Client: My target is the bacterial small ribosomal subunit protein bS6: MRKYEGMIIIDPKLEEEKIKEKIEDVKKIIEKKGKIEKIDEWGKRQLAYPIKKREEGYYLVIEFEADGSVIQDLRKHMDIGTDYLRYMFIRR

The starting antibody Fv is: VH: QVQLVQSGAEVKKPGSSVKVSCKASGGSFSLSFISWVRQAPGQGLEWMGGIFPIFREPNYAQKFQGRVTITADESTSTAYMELSSLRSEDTAVYYCARESLRVEGGKPKVIWGQGTMVTVSS VL: DIQMTQSPSTLSASVGDRVTITCRASQSISNYLAWYQQKPGKAPKLLIYKASILQSGVPSRFSGSGSGTEFTLTISSLQPDDFATYYCQQTYSFPYTFGGGTKVEIK

The predicted pose of the binder on its target:
């Protein structure tokens, strides 16, 4: 089990209910093989540059413990479709 | 205890460059947004740009585009701002400021470095 | 760029006075507004973020209100320690921009 810090940017055009669903999807993936330590919604903020023609993003920050396979599972999930604009995870 | 410590004062000639460092201790450096703000003597605050260290992607105010470079080194928890082609009107105190992307009780949402005086004179 | 217009630029007040400083944005910034206090020779100190949330450790005589384009900082009973310059800053869109500042002078 390793400690991770992550930032995930969700499409800000999604309805609030859909954004919460996308957050829950991330939580479920982590909780299968890990433990969430903290998750916070930073909220809607401007992007440093446009991503998929969006100038804003909905920022989610997360700290968790998991093995490295969870990172691969998260990437597979978030790379499908266009609902997740960007993400990055750093091992501590 | 979260702190930002900046590099020391500098005296520069016109046309040169300056690079100011901002070392963070305490808190998460990766889950933050680091801004650089300057203040000329007797003047107000001017935002120059900022960076999300986790993405290493800066955003610059258009006034400084092409002259400023903002970077972050996660291994040392240090942000940098380099301003090139210095002119006398760049004489100012340069601040870094860190916004926590997490909501934590009892901790400051935004903290500032002590400032770095940069004097540009011939 | 979003322009932040702050008023007044200077105000004089006595200890105990109620002081109000206003900040207007050139377009809606929702509630993404911060208030800072700065004393001579020192870095700014955060007082209020998200328009109305008081930063931990800031005295309760400070309060903020507003949304959209108009915002106020209120000091309910001015104290000697409140002599300073106050700045608003929008954090809605890049570039983040500050108001011009309000210098509060205590008689």
């Amino acid at each position: 089990m390793r400690k991770y810090e992550g930032m995930i940017i969700i499409d800000p055009k999604l309805e609030e209910e859909k954004i919460k669903e996308k957050i829950e999807d991330v939580k479920k993936i982590i909780e299968k093989k890990g433990k969430i330590e903290k998750i916070d919604e930073w909220g809607k903020r401007q992007l440093a540059y446009p991503i998929k023609k969006r100038e804003e993003g909905y920022y989610l920050v997360i700290e968790f413990e998991a093995d490295g396979s969870v990172i691969q599972d998260l990437r597979k999930h978030m790379d499908i479709g266009t609902d997740y604009l960007r993400y990055m995870f750093i091992r501590r | 205890q979260v702190q930002l410590v900046q590099s020391g004062a500098e005296v520069k000639k016109p046309g040169s460059s300056v690079k100011v460092s901002c070392k963070a201790s305490g808190g998460s450096f990766s889950l933050s947004f680091i801004s650089w703000v300057r203040q000329a003597p007797g003047q107000g605050l001017e935002w120059m740009g900022g960076i999300f260290p986790i993405f290493r992607e800066p955003n610059y105010a258009q006034k400084f585009q092409g002259r400023v470079t903002i970077t972050a080194d996660e291994s040392t928890s240090t942000a940098y701002m380099e301003l090139s082609s210095l002119r006398s009107e760049d004489t100012a105190v340069y601040y870094c400021a860190r916004e926590s992307l997490r909501v934590e009780g009892g901790k400051p949402k935004v903290i500032w470095g002590q400032g770095t005086m940069v004097t540009v004179s011939s | 760029d979003i322009q932040m217009t702050q008023s007044p630029s200077t105000l004089s007040a006595s200890v105990g006075d109620r002081v109000t400083i206003t900040c207007r944005a050139s377009q809606s910034i929702s509630n993404y507004l911060a208030w800072y206090q700065q004393k001579p020779g020192k870095a700014p100190k955060l007082l209020i973020y998200k328009a109305s949330i008081l930063q931990s450790g800031v005295p309760s005589r400070f309060s903020g209100s507003g949304s959209g384009t108009e915002f106020t900082l209120t000091i309910s009973s001015l104290q000697p320690d409140d002599f300073a310059t106050y700045y608003c800053q929008q954090t809605y869109s890049f570039p983040y921009t500050f108001g011009g500042g309000t210098k509060v002078e205590i008689k």

How does it sit?

Consultant: All structures and outcomes here are computed predictions, not measurements. Numbering is sequential along each chain; antibody residues carry VH or VL, and unlabelled ones are the target's.

The VH loops cover a hydrophobic strand surface around Met7, Trp42, Val61 and Met88, with salt bridges to Arg45, Glu63 and Arg86. VL meets the stretch from Lys44 to Ala48.

Client: What does the first round do, with VH L31F, VH F52L and VL F94T?

Consultant: VH Leu31 rests on Glu5, Val61 and Glu63, and VH Phe52 on Met7, Trp42 and Tyr59. VL Phe94 contacts Gln46, Leu47 and Ala48. Predicted affinity is lower. No reliable pose emerges, so poorer hydrophobic fit is only a guess.

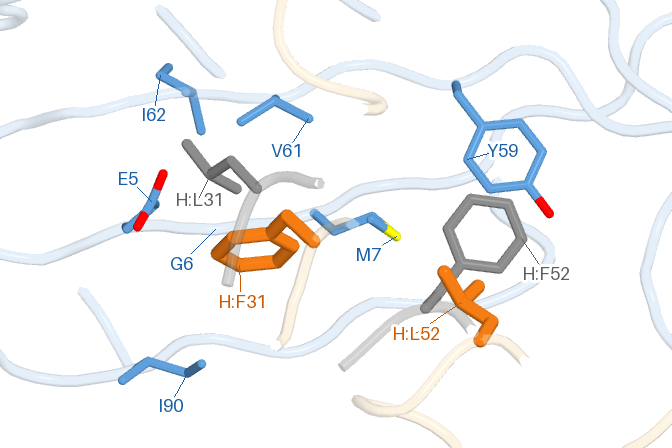
VH L31F and F52L near Glu5, Met7, Tyr59 and Val61, with old side chains gray, new ones orange and target residues blue. Only one of the repeated predictions is pictured each time, with dashes for its possible hydrogen bonds; only those that persist from model to model count as bonds in the text.

Client: What about VH P58A, E99Q and V103E with VL S93A?

Consultant: VH Pro58 grazes Ala48, VH Glu99 bonds to Trp42 and Arg45, VH Val103 makes a backbone hydrogen bond to Lys38, and VL Ser93 touches Gln46. Computed binding goes up sharply, making this the parent sequence.

VH Glu103 adds packing and a backbone bond to Asp40, and VL Ala93 keeps Gln46. VH Ala58 makes no lasting contact, while VH Gln99 stays on Trp42 without the Arg45 salt bridge. Elsewhere, VH Ser30 reaches Ile90, and VL Tyr32 and VL Tyr92 gain packing on Lys44 and Arg45 respectively. A closer overall fit may be responsible, but no single mutation can be credited.

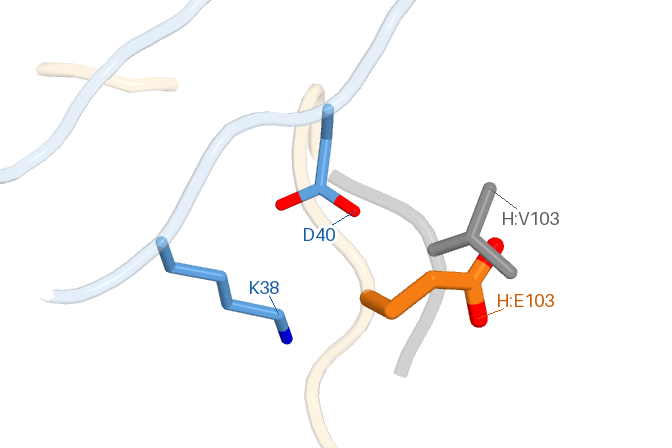
VH V103E beside Lys38 and Asp40.

Client: And VH S30D and I54A with VL Y32G and Y96D?

Consultant: VH Ser30 touches Ile90, and VH Ile54 covers Gly6, Met7, Met88 and Ile90. VL Tyr32 holds Lys44 and Arg45, while VL Tyr96 skims Trp42. The set is predicted to weaken binding greatly. The pose becomes uncertain, plausibly because alanine and glycine remove so much packing surface.

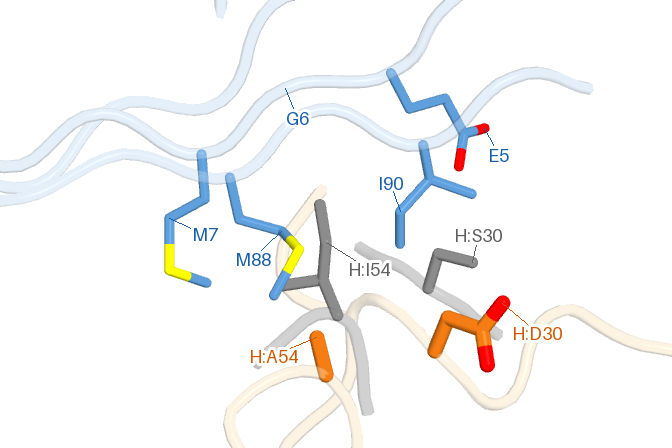
VH I54A and S30D near Met7, Met88 and Ile90.

Client: How does VL T91D fare alone?

Consultant: VL Thr91 hydrogen-bonds to Arg45 through its backbone. Predicted affinity is higher, and the mutation joins the parent sequence. Aspartate keeps that bond and adds a salt bridge to Arg45, which probably explains the gain.

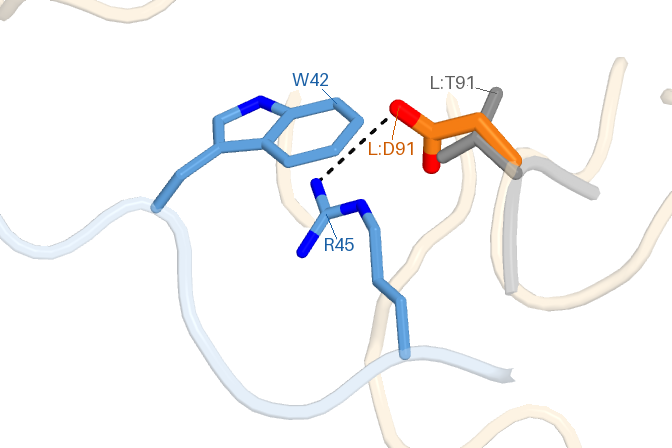
VL T91D beside Trp42 and Arg45.

Client: And VH F33L?

Consultant: VH Phe33 has no lasting target contact. The mutation is predicted to be harmless, but is not kept. Leucine makes no steady contact either, so there seems little to gain or lose.

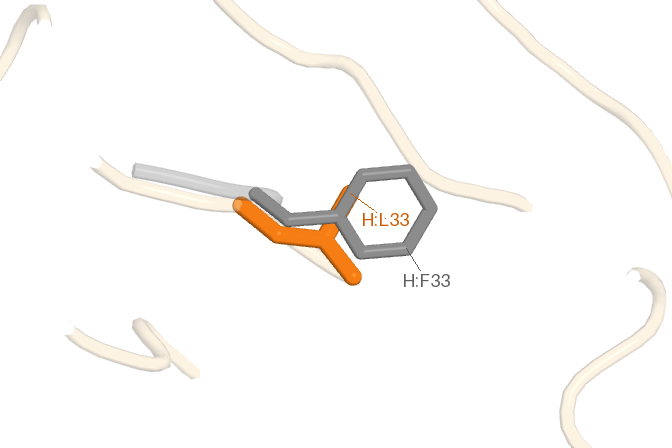
VH F33L, with no target residue close enough to show.

Client: What happens with VH S28Y and F52L plus VL Y32D and Y92S?

Consultant: VH Ser28 hydrogen-bonds to Glu5, and VH Phe52 lies on Met7 and Trp42. VL Tyr32 holds Lys44 and Arg45, while VL Tyr92 engages Arg45, Gln46 and Glu56. Computed binding goes down steeply.

VH Tyr28 loses the Glu5 bond, VH Leu52 loses Trp42, and VL Ser92 only brushes Gln46. VL Asp32 gains a salt bridge to Arg45 but releases Lys44. Apparently that charge pair cannot repay the lost ring packing and hydrogen bonds.

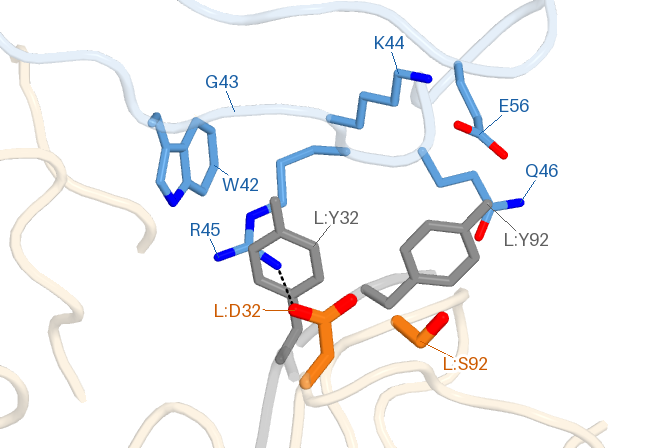
VL Y92S and Y32D near Lys44, Arg45, Gln46 and Glu56.

Client: What about VH K109S?

Consultant: VH Lys109 makes no steady contact with the target. The mutation is predicted to be harmful. Serine makes none either, so direct contacts don't explain it. Packing on Ile90 and Gln46 lapses elsewhere, perhaps through a shift in the loop.

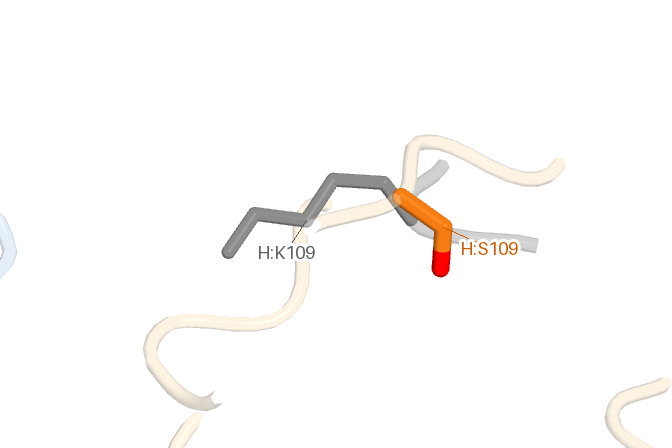
VH K109S, with no target residue within drawing range.

Client: And VH S28R and F55Y with VL Y32N?

Consultant: VH Ser28 bonds to Glu5, VH Phe55 sits against Met7, Ile9, Arg86 and Met88, and VL Tyr32 lies along Lys44 and Arg45. This round is predicted to weaken binding.

VH Arg28 forms salt bridges with Glu5 and Glu63 but approaches the like-charged Arg92. VH Tyr55 bonds to the Met7 backbone and loses Ile9. VL Asn32 retains the Lys44 backbone bond without the packing. The new polar contacts probably fall short of those costs.

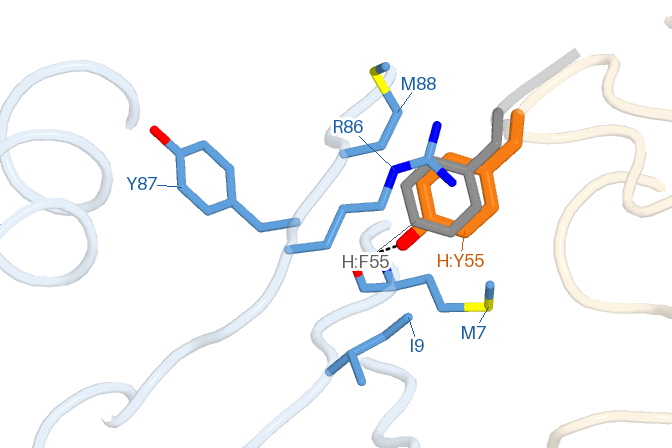
VH F55Y among Met7, Ile9, Arg86 and Met88.

Client: How about VH F33L and P108Q with VL Y96F?

Consultant: Neither VH residue holds the target, and VL Tyr96 only grazes Trp42 and Arg45. Predicted affinity is about the same, so the parent sequence stands. The VH replacements stay clear and VL Phe96 still brushes Trp42, suggesting the hydroxyl is dispensable.

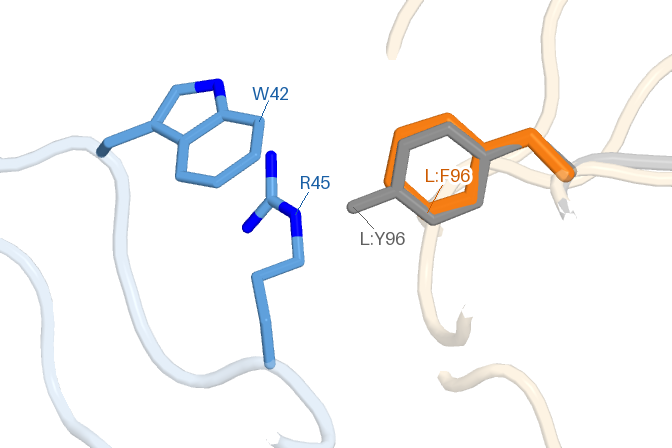
VL Y96F near Trp42 and Arg45.

Client: What do VH L101F and R102V do alongside VL Y32V and Y92F?

Consultant: VH Leu101 nestles against Met7, Trp42 and Val61. VH Arg102 touches Asp40 and pairs with Glu63. VL Tyr32 and VL Tyr92 together cover Lys44 through Gln46, the latter also bonding to Glu56. Predicted affinity is much lower.

VH Phe101 loses Met7, VH Val102 cannot form the salt bridge, VL Val32 hardly reaches the target, and VL Phe92 lacks the hydroxyl for Glu56. Any of these could contribute.

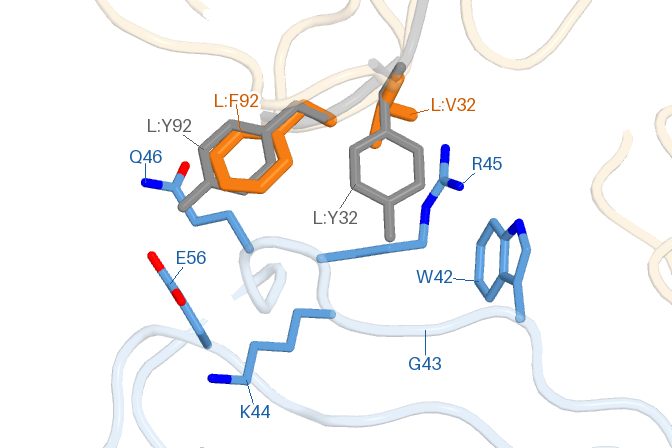
VL Y92F and Y32V near Lys44, Arg45, Gln46 and Glu56.

Client: And VH F33L and E103T with VL Y96F?

Consultant: VH Phe33 has no steady contact, VL Tyr96 skims Trp42 and Arg45, and VH Glu103 bonds to Lys38 through its backbone. The combination is predicted to be helpful and becomes the parent sequence.

VH Thr103 makes backbone bonds to Lys38 and Asp40, plus a side-chain bond to Asp40. VH Leu33 and VL Phe96 just brush Trp42. Those two were in an earlier neutral round, so threonine is the likeliest cause: it puts a hydrogen-bond donor beside Asp40 in place of a like charge.

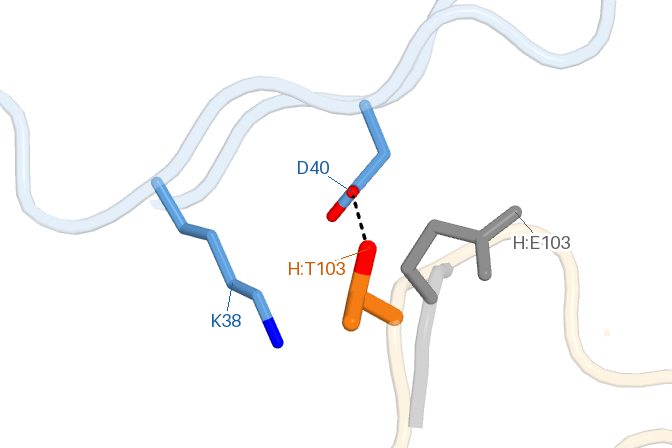
VH E103T beside Lys38 and Asp40.

Client: What about VH F52L and Q99R with VL Y92F?

Consultant: VH Phe52 contacts Met7, Trp42 and Tyr59, VH Gln99 leans on Trp42, and VL Tyr92 engages Arg45, Gln46 and Glu56. Computed binding goes far down. VH Leu52 scarcely reaches Met7, VL Phe92 keeps only Gln46, and VH Arg99 brings positive charge near Arg45. Lost packing and repulsion probably add up.

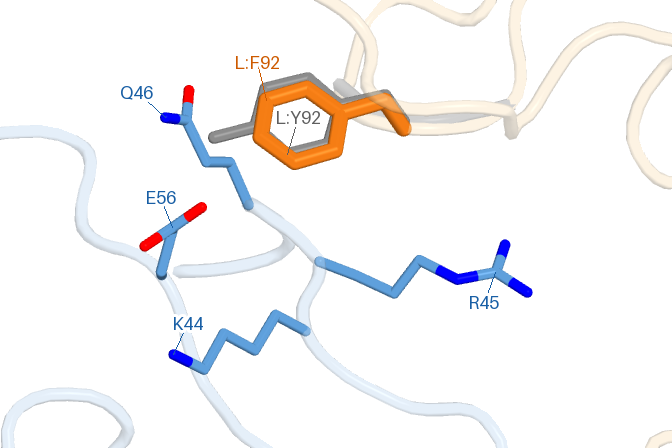
VL Y92F near Arg45, Gln46 and Glu56.

Client: And VH S28N and Q99F with VL Y32E and F96Y?

Consultant: VH Ser28 bonds to Glu5, VH Gln99 rests on Trp42, VL Phe96 grazes it, and VL Tyr32 packs and bonds along Lys44 and Arg45. The round is predicted to be very harmful.

VL Glu32 trades the tyrosine's contacts for an Arg45 salt bridge, while the other replacements keep their partners. The missing ring is the main suspect, though it is not isolated.

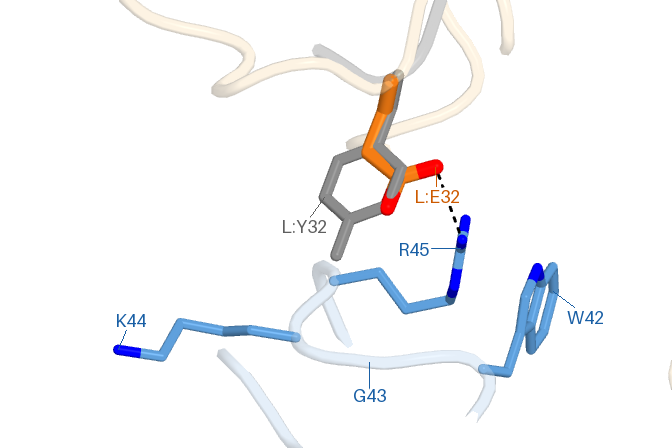
VL Y32E near Lys44 and Arg45.

Client: How does VH L31T do?

Consultant: VH Leu31 lies across Glu5, Val61 and Glu63. Computed binding goes down. Threonine gains a hydrogen bond to Glu5 but loses Glu63, and VH Leu101 slips off Met7. Leucine's longer nonpolar side chain seems to fill this spot better.

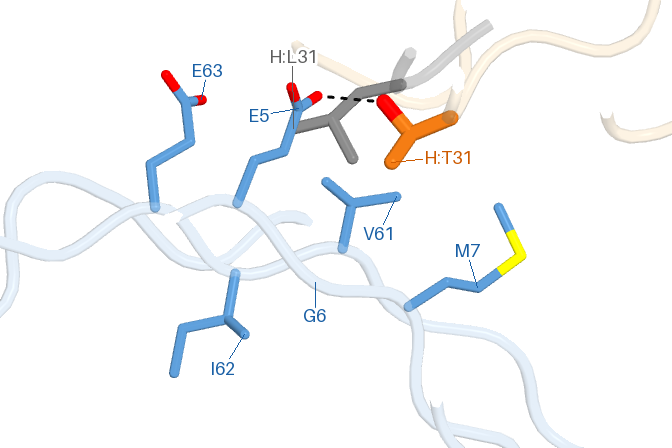
VH L31T near Glu5, Val61 and Glu63.

Client: And VH P108Q?

Consultant: VH Pro108 has no steady partner on the target. Computed binding is essentially unchanged, and the mutation is not adopted. Glutamine finds no partner either, which probably explains the tolerance.

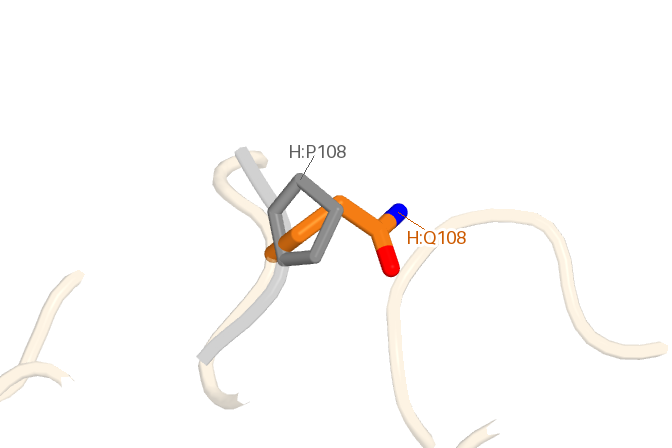
VH P108Q, with no target residue near enough to draw.

Client: What about VH L31T, I54L and L101H?

Consultant: VH Leu31 covers Glu5, Val61 and Glu63; VH Ile54 covers Gly6, Met7, Met88 and Ile90; and VH Leu101 covers Met7, Trp42 and Val61. Together the mutations are predicted to weaken binding severely.

VH Thr31 again loses Glu63, VH Leu54 loses Gly6, and VH His101 gives up Met7 and Val61 while bonding to Arg45. VH Thr103 also loses hydrogen bonds. The hydrophobic center apparently needs closely fitting nonpolar shapes.

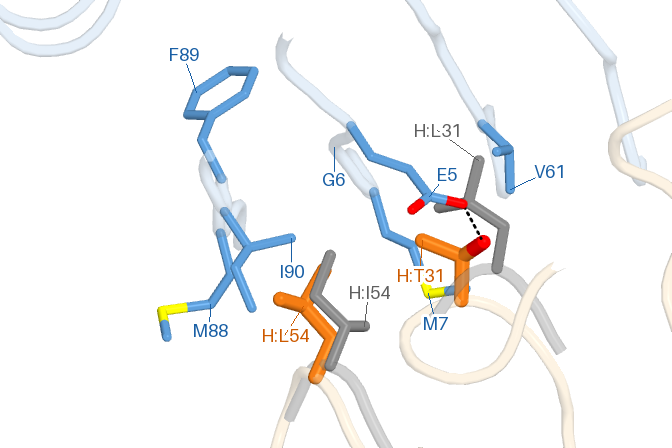
VH I54L and L31T near Glu5, Gly6, Met7, Val61 and Met88.

Client: Which design comes out best overall?

Consultant: The current parent sequence, carrying VH F33L, P58A, E99Q and V103T with VL T91D, S93A and Y96F. Its predicted affinity is much higher than the starting design's, and its interface is confidently modelled.

Its sequence is: VH: QVQLVQSGAEVKKPGSSVKVSCKASGGSFSLSLISWVRQAPGQGLEWMGGIFPIFREANYAQKFQGRVTITADESTSTAYMELSSLRSEDTAVYYCARQSLRTEGGKPKVIWGQGTMVTVSS VL: DIQMTQSPSTLSASVGDRVTITCRASQSISNYLAWYQQKPGKAPKLLIYKASILQSGVPSRFSGSGSGTEFTLTISSLQPDDFATYYCQQDYAFPFTFGGGTKVEIK

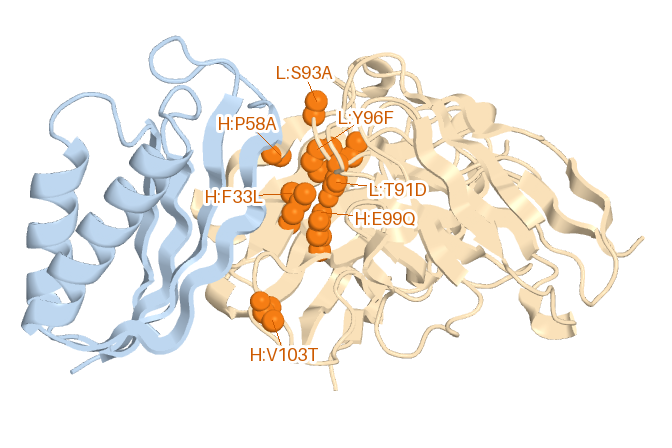
The final complex, with the target pale blue, the binder pale orange and side chains that differ from the start as orange spheres.

Client: So what does this target want from a binder?

Consultant: The predictions favor fitted nonpolar side chains over the strands: VH Leu31, VH Phe52, VH Ile54, VH Phe55 and VH Leu101. Around them, they favor an acid at VL 91 for Arg45, a small hydroxyl-bearing residue at VH 103 for Asp40, and VH Arg102 against Glu63. They also favor VL Tyr32 and VL Tyr92, which both pack and hydrogen-bond. Much of this is inferred from combined mutations.

VH 33, VH 108 and VL 96 tolerate the replacements tried. The predictions argue against trading rings or hydrophobic packing for a lone polar contact, placing positive charge near Arg45, or assuming that a residue without contacts, such as VH Lys109, is free to change.